# A helical minibinder against a bacterial DUF6922 domain-containing protein

The target, a bacterial DUF6922 domain-containing protein or one domain of it, has the sequence: MTETLLPESLKKYFWDCDFKHLSMKNYAFFICERILNYGDIPSLHWLFTQIDRTFLTEVIINSKNLNDKTRNYWNLILYEP

The starting design is a 71-residue minibinder: MSPEERRRALARAVRRIARRLSPGDREALLLAGSQVAQFLDDADPAEVYRELTRTMSPAGREEVLRELLRQ

This is the structural model for those sequences.
């Protein structure tokens, strides 16, 4: 049995690629960027079941694809006193 | 208030409220805040409240409302 890679509800965020080939094993950084930028609350909840705080921090710091509002919000949540 | 100041105020409010919430409501609020941040510049206060609290328990919604009315 093939493991369910991404919930089908996420397909709409990956219009530009072959959704059935996406997985957190191989594309975690890209998937995280996309869902942080465009995801609804259920999608974000799913994402946070898949990553830890260290990985989130890596994406926030290093991504060149996060929109400014997304990066700013999470920087403020994670690092502001 | 500038858009940047509004976004900072949102994040500060979210962090302040989240400390008083159950773990489930805390996560709901943190995630909802990221969505609200995308449209905050064009949203009115009722819209912000509704979107921040949409997935929270009644108790959590009361905490958010209390905090927003404190201002």
């Amino acid at each position: 049995m093939t493991e369910t890679l991404l919930p089908e509800s996420l397909k709409k965020y990956f219009w530009d690629c072959d959704f059935k080939h996406l997985s957190m094993k191989n594309y975690a950084f890209f998937i995280c960027e996309r869902i942080l930028n465009y995801g609804d609350i259920p999608s974000l909840h799913w994402l946070f079941t898949q990553i830890d705080r260290t990985f989130l921090t890596e994406v926030i710091i290093n991504s060149k694809n996060l929109n400014d509002k997304t990066r700013n919000y999470w920087n403020l949540i994670l690092y502001e006193p | 208030m500038s858009p940047e100041e509004r976004r900072r105020a949102l994040a500060r409010a979210v962090r302040r409220i989240a400390r008083r919430l159950s773990p489930g409501d805390r996560e709901a609020l943190l995630l909802a805040g990221s969505q609200v941040a995308q449209f905050l510049d064009d949203a009115d206060p009722a819209e912000v409240y509704r979107e921040l609290t949409r997935t929270m328990s009644p108790a959590g919604r009361e905490e958010v409302l209390r905090e927003l009315l404190r201002q």

The site is largely helical. Binder helix 2 lies across target I41, L44, H45, F48, Y73 and W74, reaching G39 and K69, while helix 1 meets target L76, I77, E80 and P81. All structures and outcomes here are model predictions, untested by experiment. Each candidate is compared with the reference, the best design so far.

## The target's tail and the surface around I41 and Y73

The first candidate changes R to V at position 15, where the arginine hydrogen-bonds to the backbone of target L76, E80 and P81 and rests against I77. This is predicted to be harmless, though no improvement, and is not kept. Valine touches only target E80, but binder R19 now bonds to the backbone of target P81, perhaps compensating.

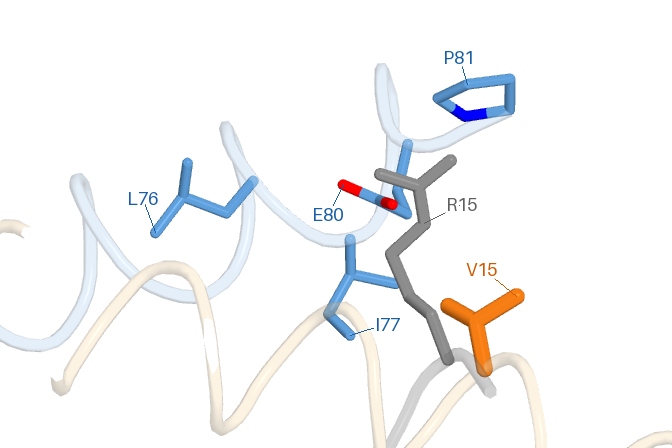
R to V at position 15 beside target L76, I77, E80 and P81, with the old side chain gray, the new one orange and target residues blue. Each close-up shows one of several predicted models, with close polar atoms joined by dashes; the text counts only contacts that most of the models share.

Binder Q35 hydrogen-bonds to the backbone of target G39 and contacts D40 and I41. When Q changes to A at position 35, computed binding falls steeply. The model finds no reliable placement for the binder, suggesting that a methyl group is too short to bridge to this surface.

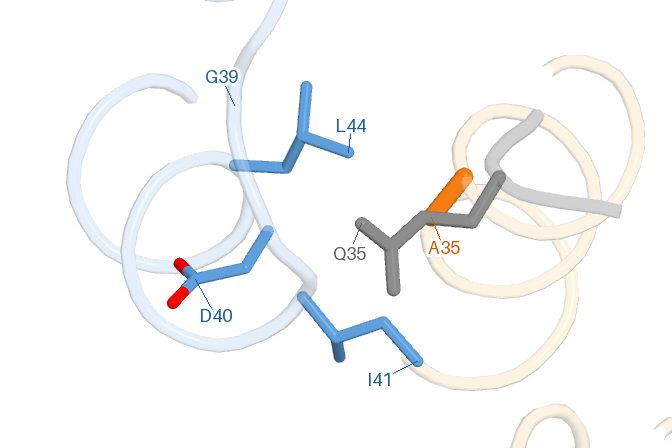
Q to A at position 35, with target G39, D40, I41 and L44.

The next candidate combines L to F at position 10, which has no stable target contact, with L to I at position 31, which sits against target L44, H45, F48 and W74. It is more likely to bind, by the model, and becomes the reference. Binder F10 reaches target Y73, and binder I31 trades target W74 for I41. Better hydrophobic fit may outweigh the lost salt bridge from binder D41 to target K69, but neither change can be credited alone.

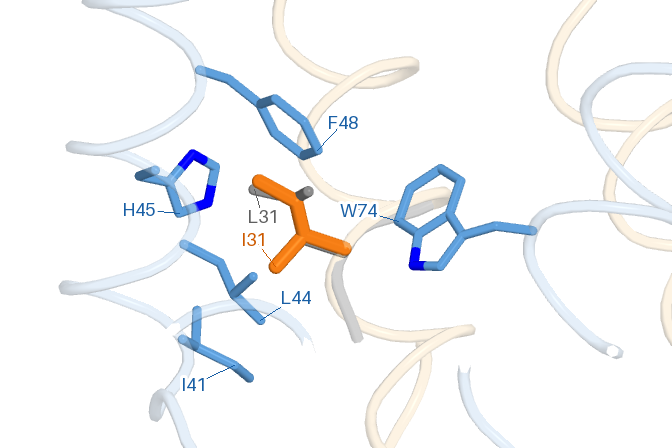
L to I at position 31, with target I41, L44, H45, F48 and W74.

F to V at position 10 is then paired with L to K at position 29; the phenylalanine rests on target Y73, which the leucine only grazes. The pair is predicted to be very harmful, and no dependable complex emerges. Either the lost ring or the new charge could be responsible.

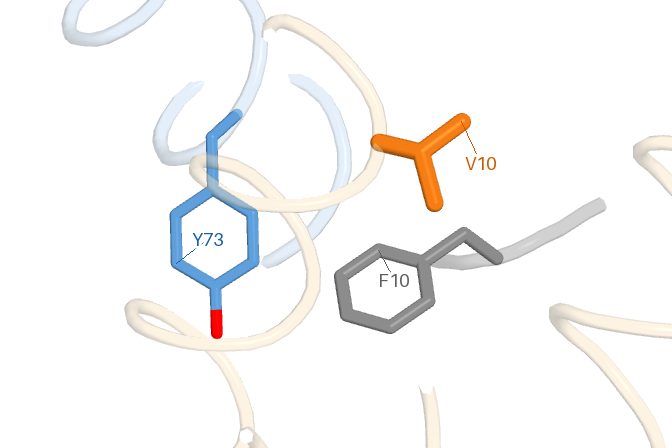
F to V at position 10, overlaid on the reference's pose, with target Y73.

Another candidate changes Q to E at position 35, where glutamine still bonds to the target G39 backbone and touches I41. Computed binding goes down. Glutamate contacts target I41 and L44 without that bond; elsewhere, binder S34 gains a bond to target W74 and binder E27 loses one to target H45. A negative charge near target D40 may be awkward in this particular setting.

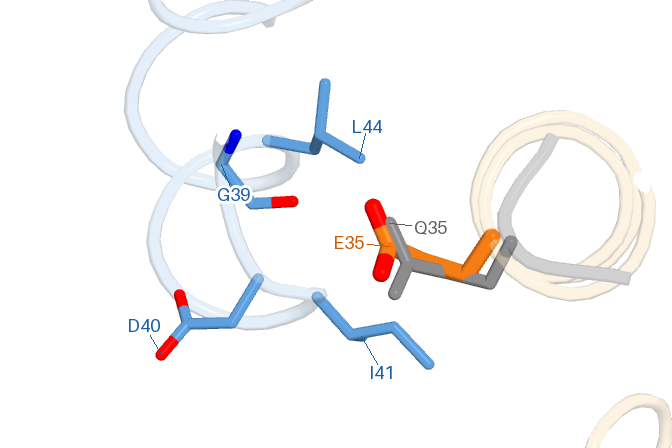
Q to E at position 35, with target G39, D40, I41 and L44.

F to R at position 10 comes together with R to V at position 15, replacing the residues that meet target Y73 and target I77, E80 and P81, respectively. By the model, this candidate is much less likely to bind. Binder R10 finds no lasting partner, V15 touches only target I77, and binder V14 loses its contact there. Since valine was tolerated in the starting design, suspicion falls on position 10, without proof.

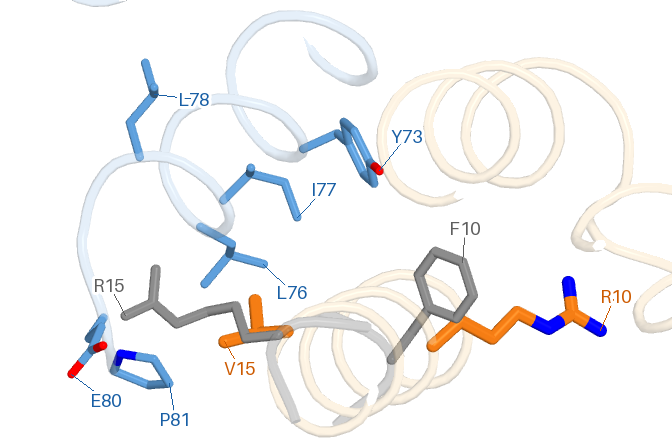
F to R at position 10 and R to V at position 15, with target Y73, L76, I77, L78, E80 and P81.

A further pair is F to L at position 10, beside target Y73, and E to K at position 27, where glutamate bonds to target H45 and touches F48. Computed binding drops sharply. Binder L10 no longer holds target Y73, and binder K27 keeps only the contact with target F48. Both losses are plausible causes.

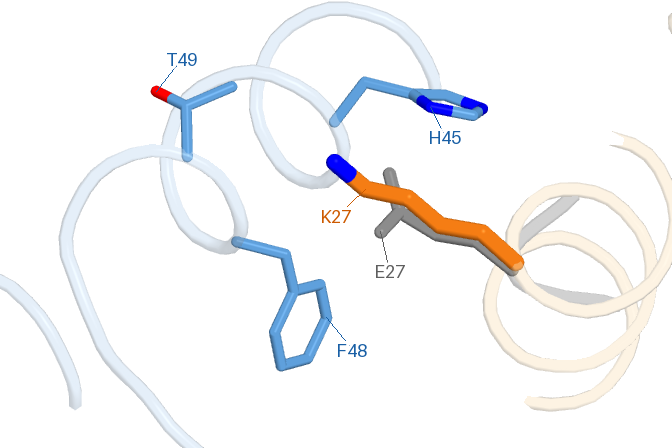
E to K at position 27, with target H45, F48 and T49.

## The target's aromatic pair and its surroundings

Binder S34 lies against target Y73 and W74, and its backbone hydrogen-bonds to Y73. Changing S to H at position 34 is predicted to be helpful, and the candidate becomes the reference. Histidine retains these contacts, extends to target L36, L44 and T70, and hydrogen-bonds to W74 and the L36 backbone. Its ring probably fills space that serine left empty while satisfying the polar groups there.

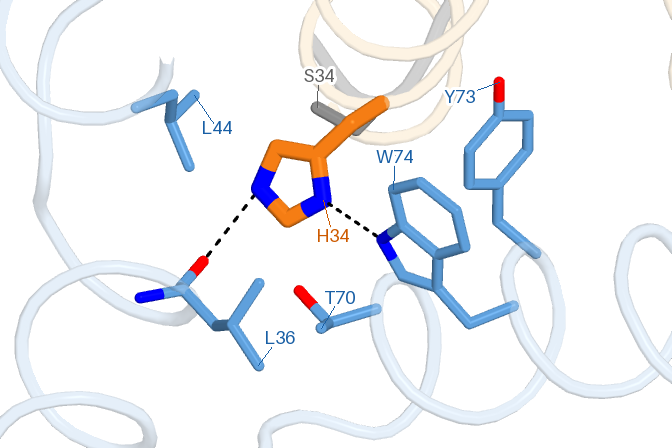
S to H at position 34, with target L36, L44, T70, Y73 and W74.

Next comes I to T at position 31, where isoleucine nestles among target I41, L44, H45 and F48. The candidate is less likely to bind, by the model. Threonine no longer reaches target F48, and seems too small and polar for this mostly hydrophobic patch.

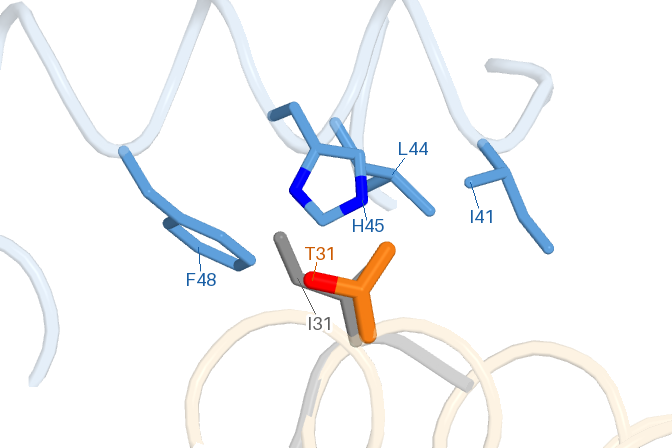
I to T at position 31, with target I41, L44, H45 and F48.

Binder A37 rests on target Y73. With A to E at position 37, computed binding goes down a long way. Glutamate touches target K69 and Y73 but forms no salt bridge, and binder F10 loses its contact with target Y73. The carboxylate may be partly shielded from water with no bond in return.

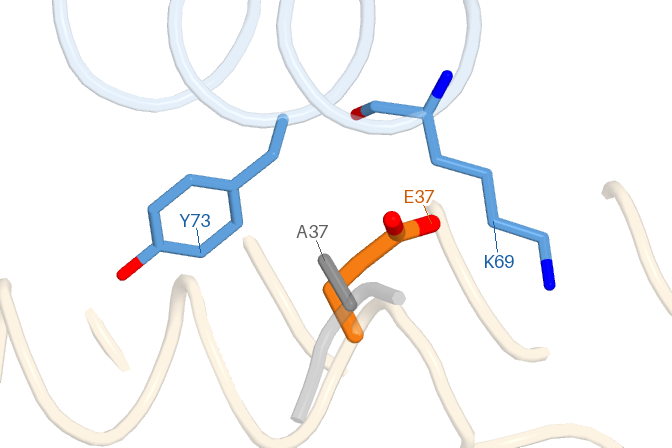
A to E at position 37, with target K69 and Y73.

H to R at position 34 is combined with Q to E at position 35. The histidine occupies the pocket between target L36 and W74, and the glutamine touches target I41 and L44. Together they are predicted to be severely harmful, leaving no trustworthy binding arrangement. Arginine may be too long for the pocket, although its effect is not isolated.

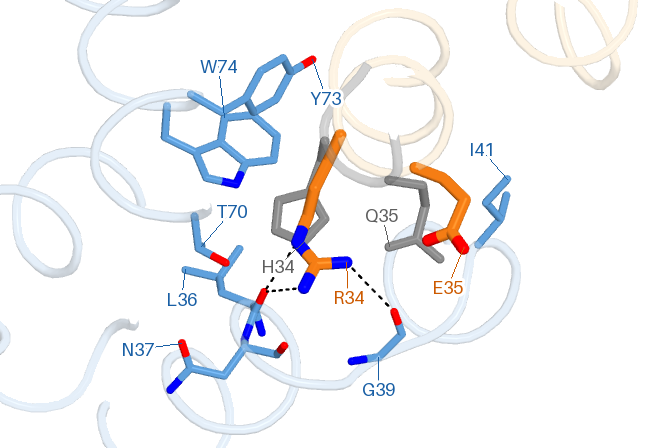
H to R at position 34 and Q to E at position 35, with target L36, N37, G39, I41, T70, Y73 and W74.

In this reference, binder R12 forms a salt bridge with target E80. The change of R to H at position 12 leaves computed binding about level and is not adopted. Histidine makes no persistent target contact, so this peripheral charge pair appears to contribute little.

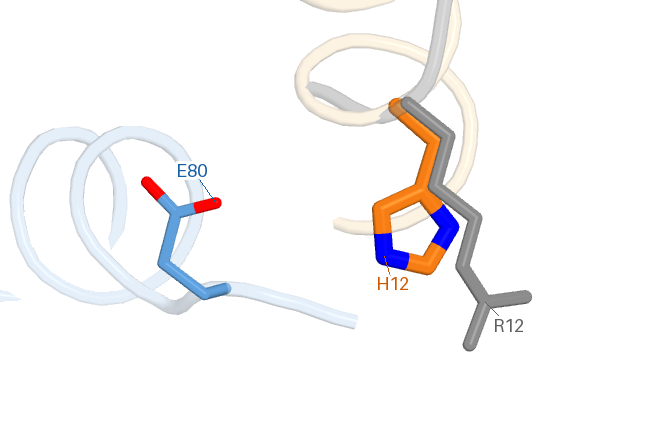
R to H at position 12, with target E80.

## The binder faces opposite target K69, Y73 and L76

The following candidate changes G to S at position 33, where glycine just brushes target Y73. The model makes it far less likely to bind. Serine touches and hydrogen-bonds to target Y73, but the backbones of binder L30 and H34 lose their bonds to it, and L30 leaves target I77. Even a small side chain apparently disturbs the tyrosine's close approach to the helix.

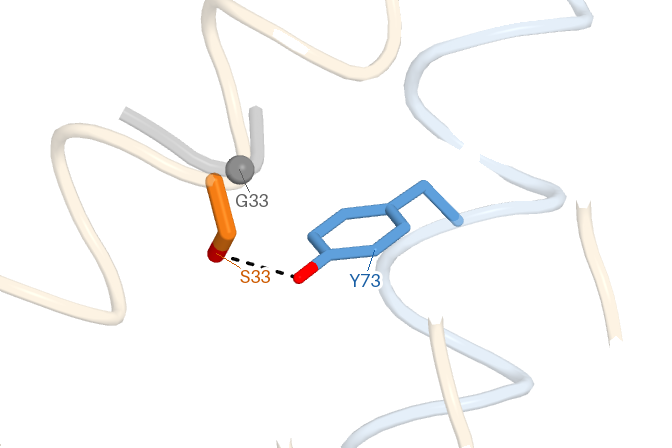
G to S at position 33, with target Y73.

Binder A11 sits against target L76. A to L at position 11 is predicted to be strongly harmful. Leucine still touches target L76, but binder R8, F10 and R12 lose contacts with target L76, Y73 and E80, respectively. The extra bulk probably displaces helix 1, and a new salt bridge from binder R15 to target E80 does not make up for it.

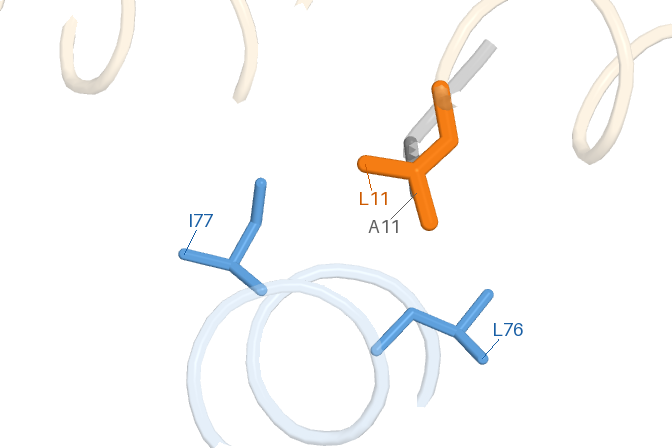
A to L at position 11, with target L76 and I77.

Another candidate changes A to N at position 37, again replacing the alanine against target Y73. Computed binding goes up, and this becomes the reference. Asparagine keeps that contact and hydrogen-bonds to the backbone of target K69, which may explain why a short, neutral amide succeeds where glutamate did not. Binder A11 now touches target Y73 in place of binder F10, and binder R12 and R15 give up their bonds to target E80.

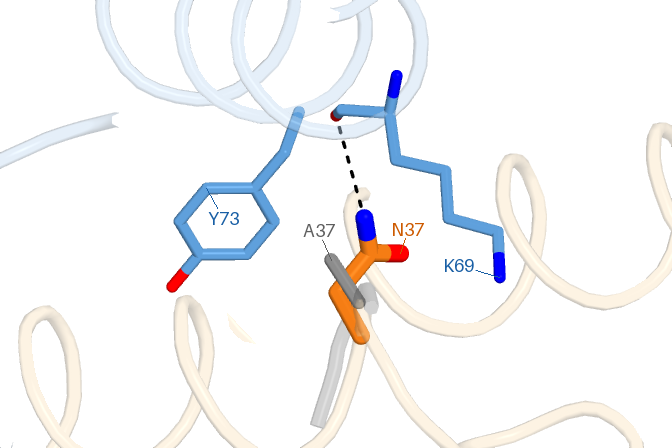
A to N at position 37, with target K69 and Y73.

## The target's G39 loop and the binder's periphery

Q to E at position 35 is tried on this reference, where glutamine bonds to the target G39 backbone and touches I41 and L44. Here it is predicted to be harmless but brings no gain, so glutamine stays. Glutamate contacts target D40, I41 and L44 and again lacks the bond. Binder H34 and N37 may now anchor the helix well enough to tolerate it.

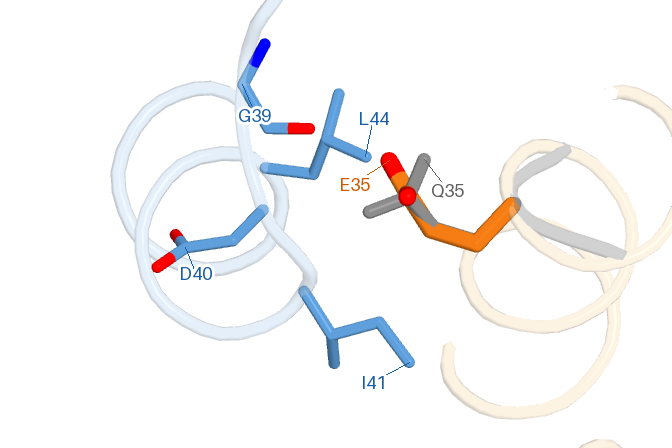
Q to E at position 35, with target G39, D40, I41 and L44.

Binder M56 lies in a loop with no regular target contact. Changing M to F at position 56 makes the design less likely to bind, by the model. Phenylalanine makes no such contact either, so the interface offers no explanation.

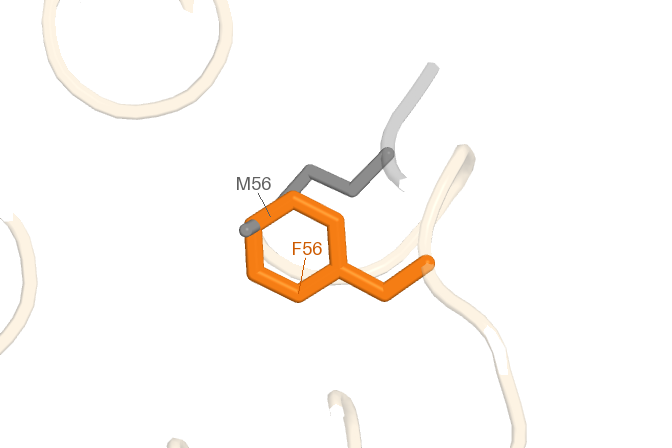
M to F at position 56, with no target residue close enough to be drawn.

## What the target asks of a binder

The best design carries L to F at position 10, L to I at position 31, S to H at position 34 and A to N at position 37. By the model, it is far more likely to bind than the starting design, and its interface is confidently predicted. Its sequence is: MSPEERRRAFARAVRRIARRLSPGDREALLIAGHQVNQFLDDADPAEVYRELTRTMSPAGREEVLRELLRQ

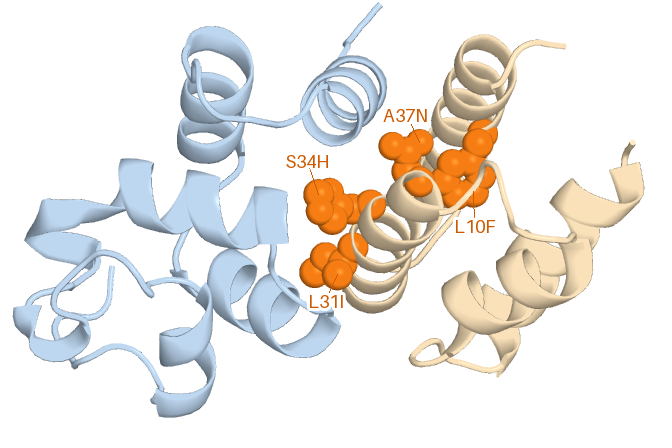
The final complex, with the target pale blue, the binder pale orange and the side chains that differ from the start as orange spheres.

The predictions favor an interface carried by binder helix 2. Position 31 suits a hydrophobic side chain long enough to reach target F48, and position 34 a histidine that both fills and hydrogen-bonds within the pocket between target L36 and W74. Position 37 prefers a short amide directed at the target K69 backbone. Position 35 needs enough length to meet target I41, with glutamine safer than glutamate. Phenylalanine at position 10 is worth retaining, although it is never varied alone and its target contact does not persist.

The predictions also favor glycine at position 33 and alanine at position 11, where the helices approach target Y73 and L76 closely. The things to avoid are added bulk at those positions, threonine at 31, alanine at 35 and glutamate at 37. Polar contacts with target E80 at the rim appear to matter much less than a snug fit around target Y73 and W74.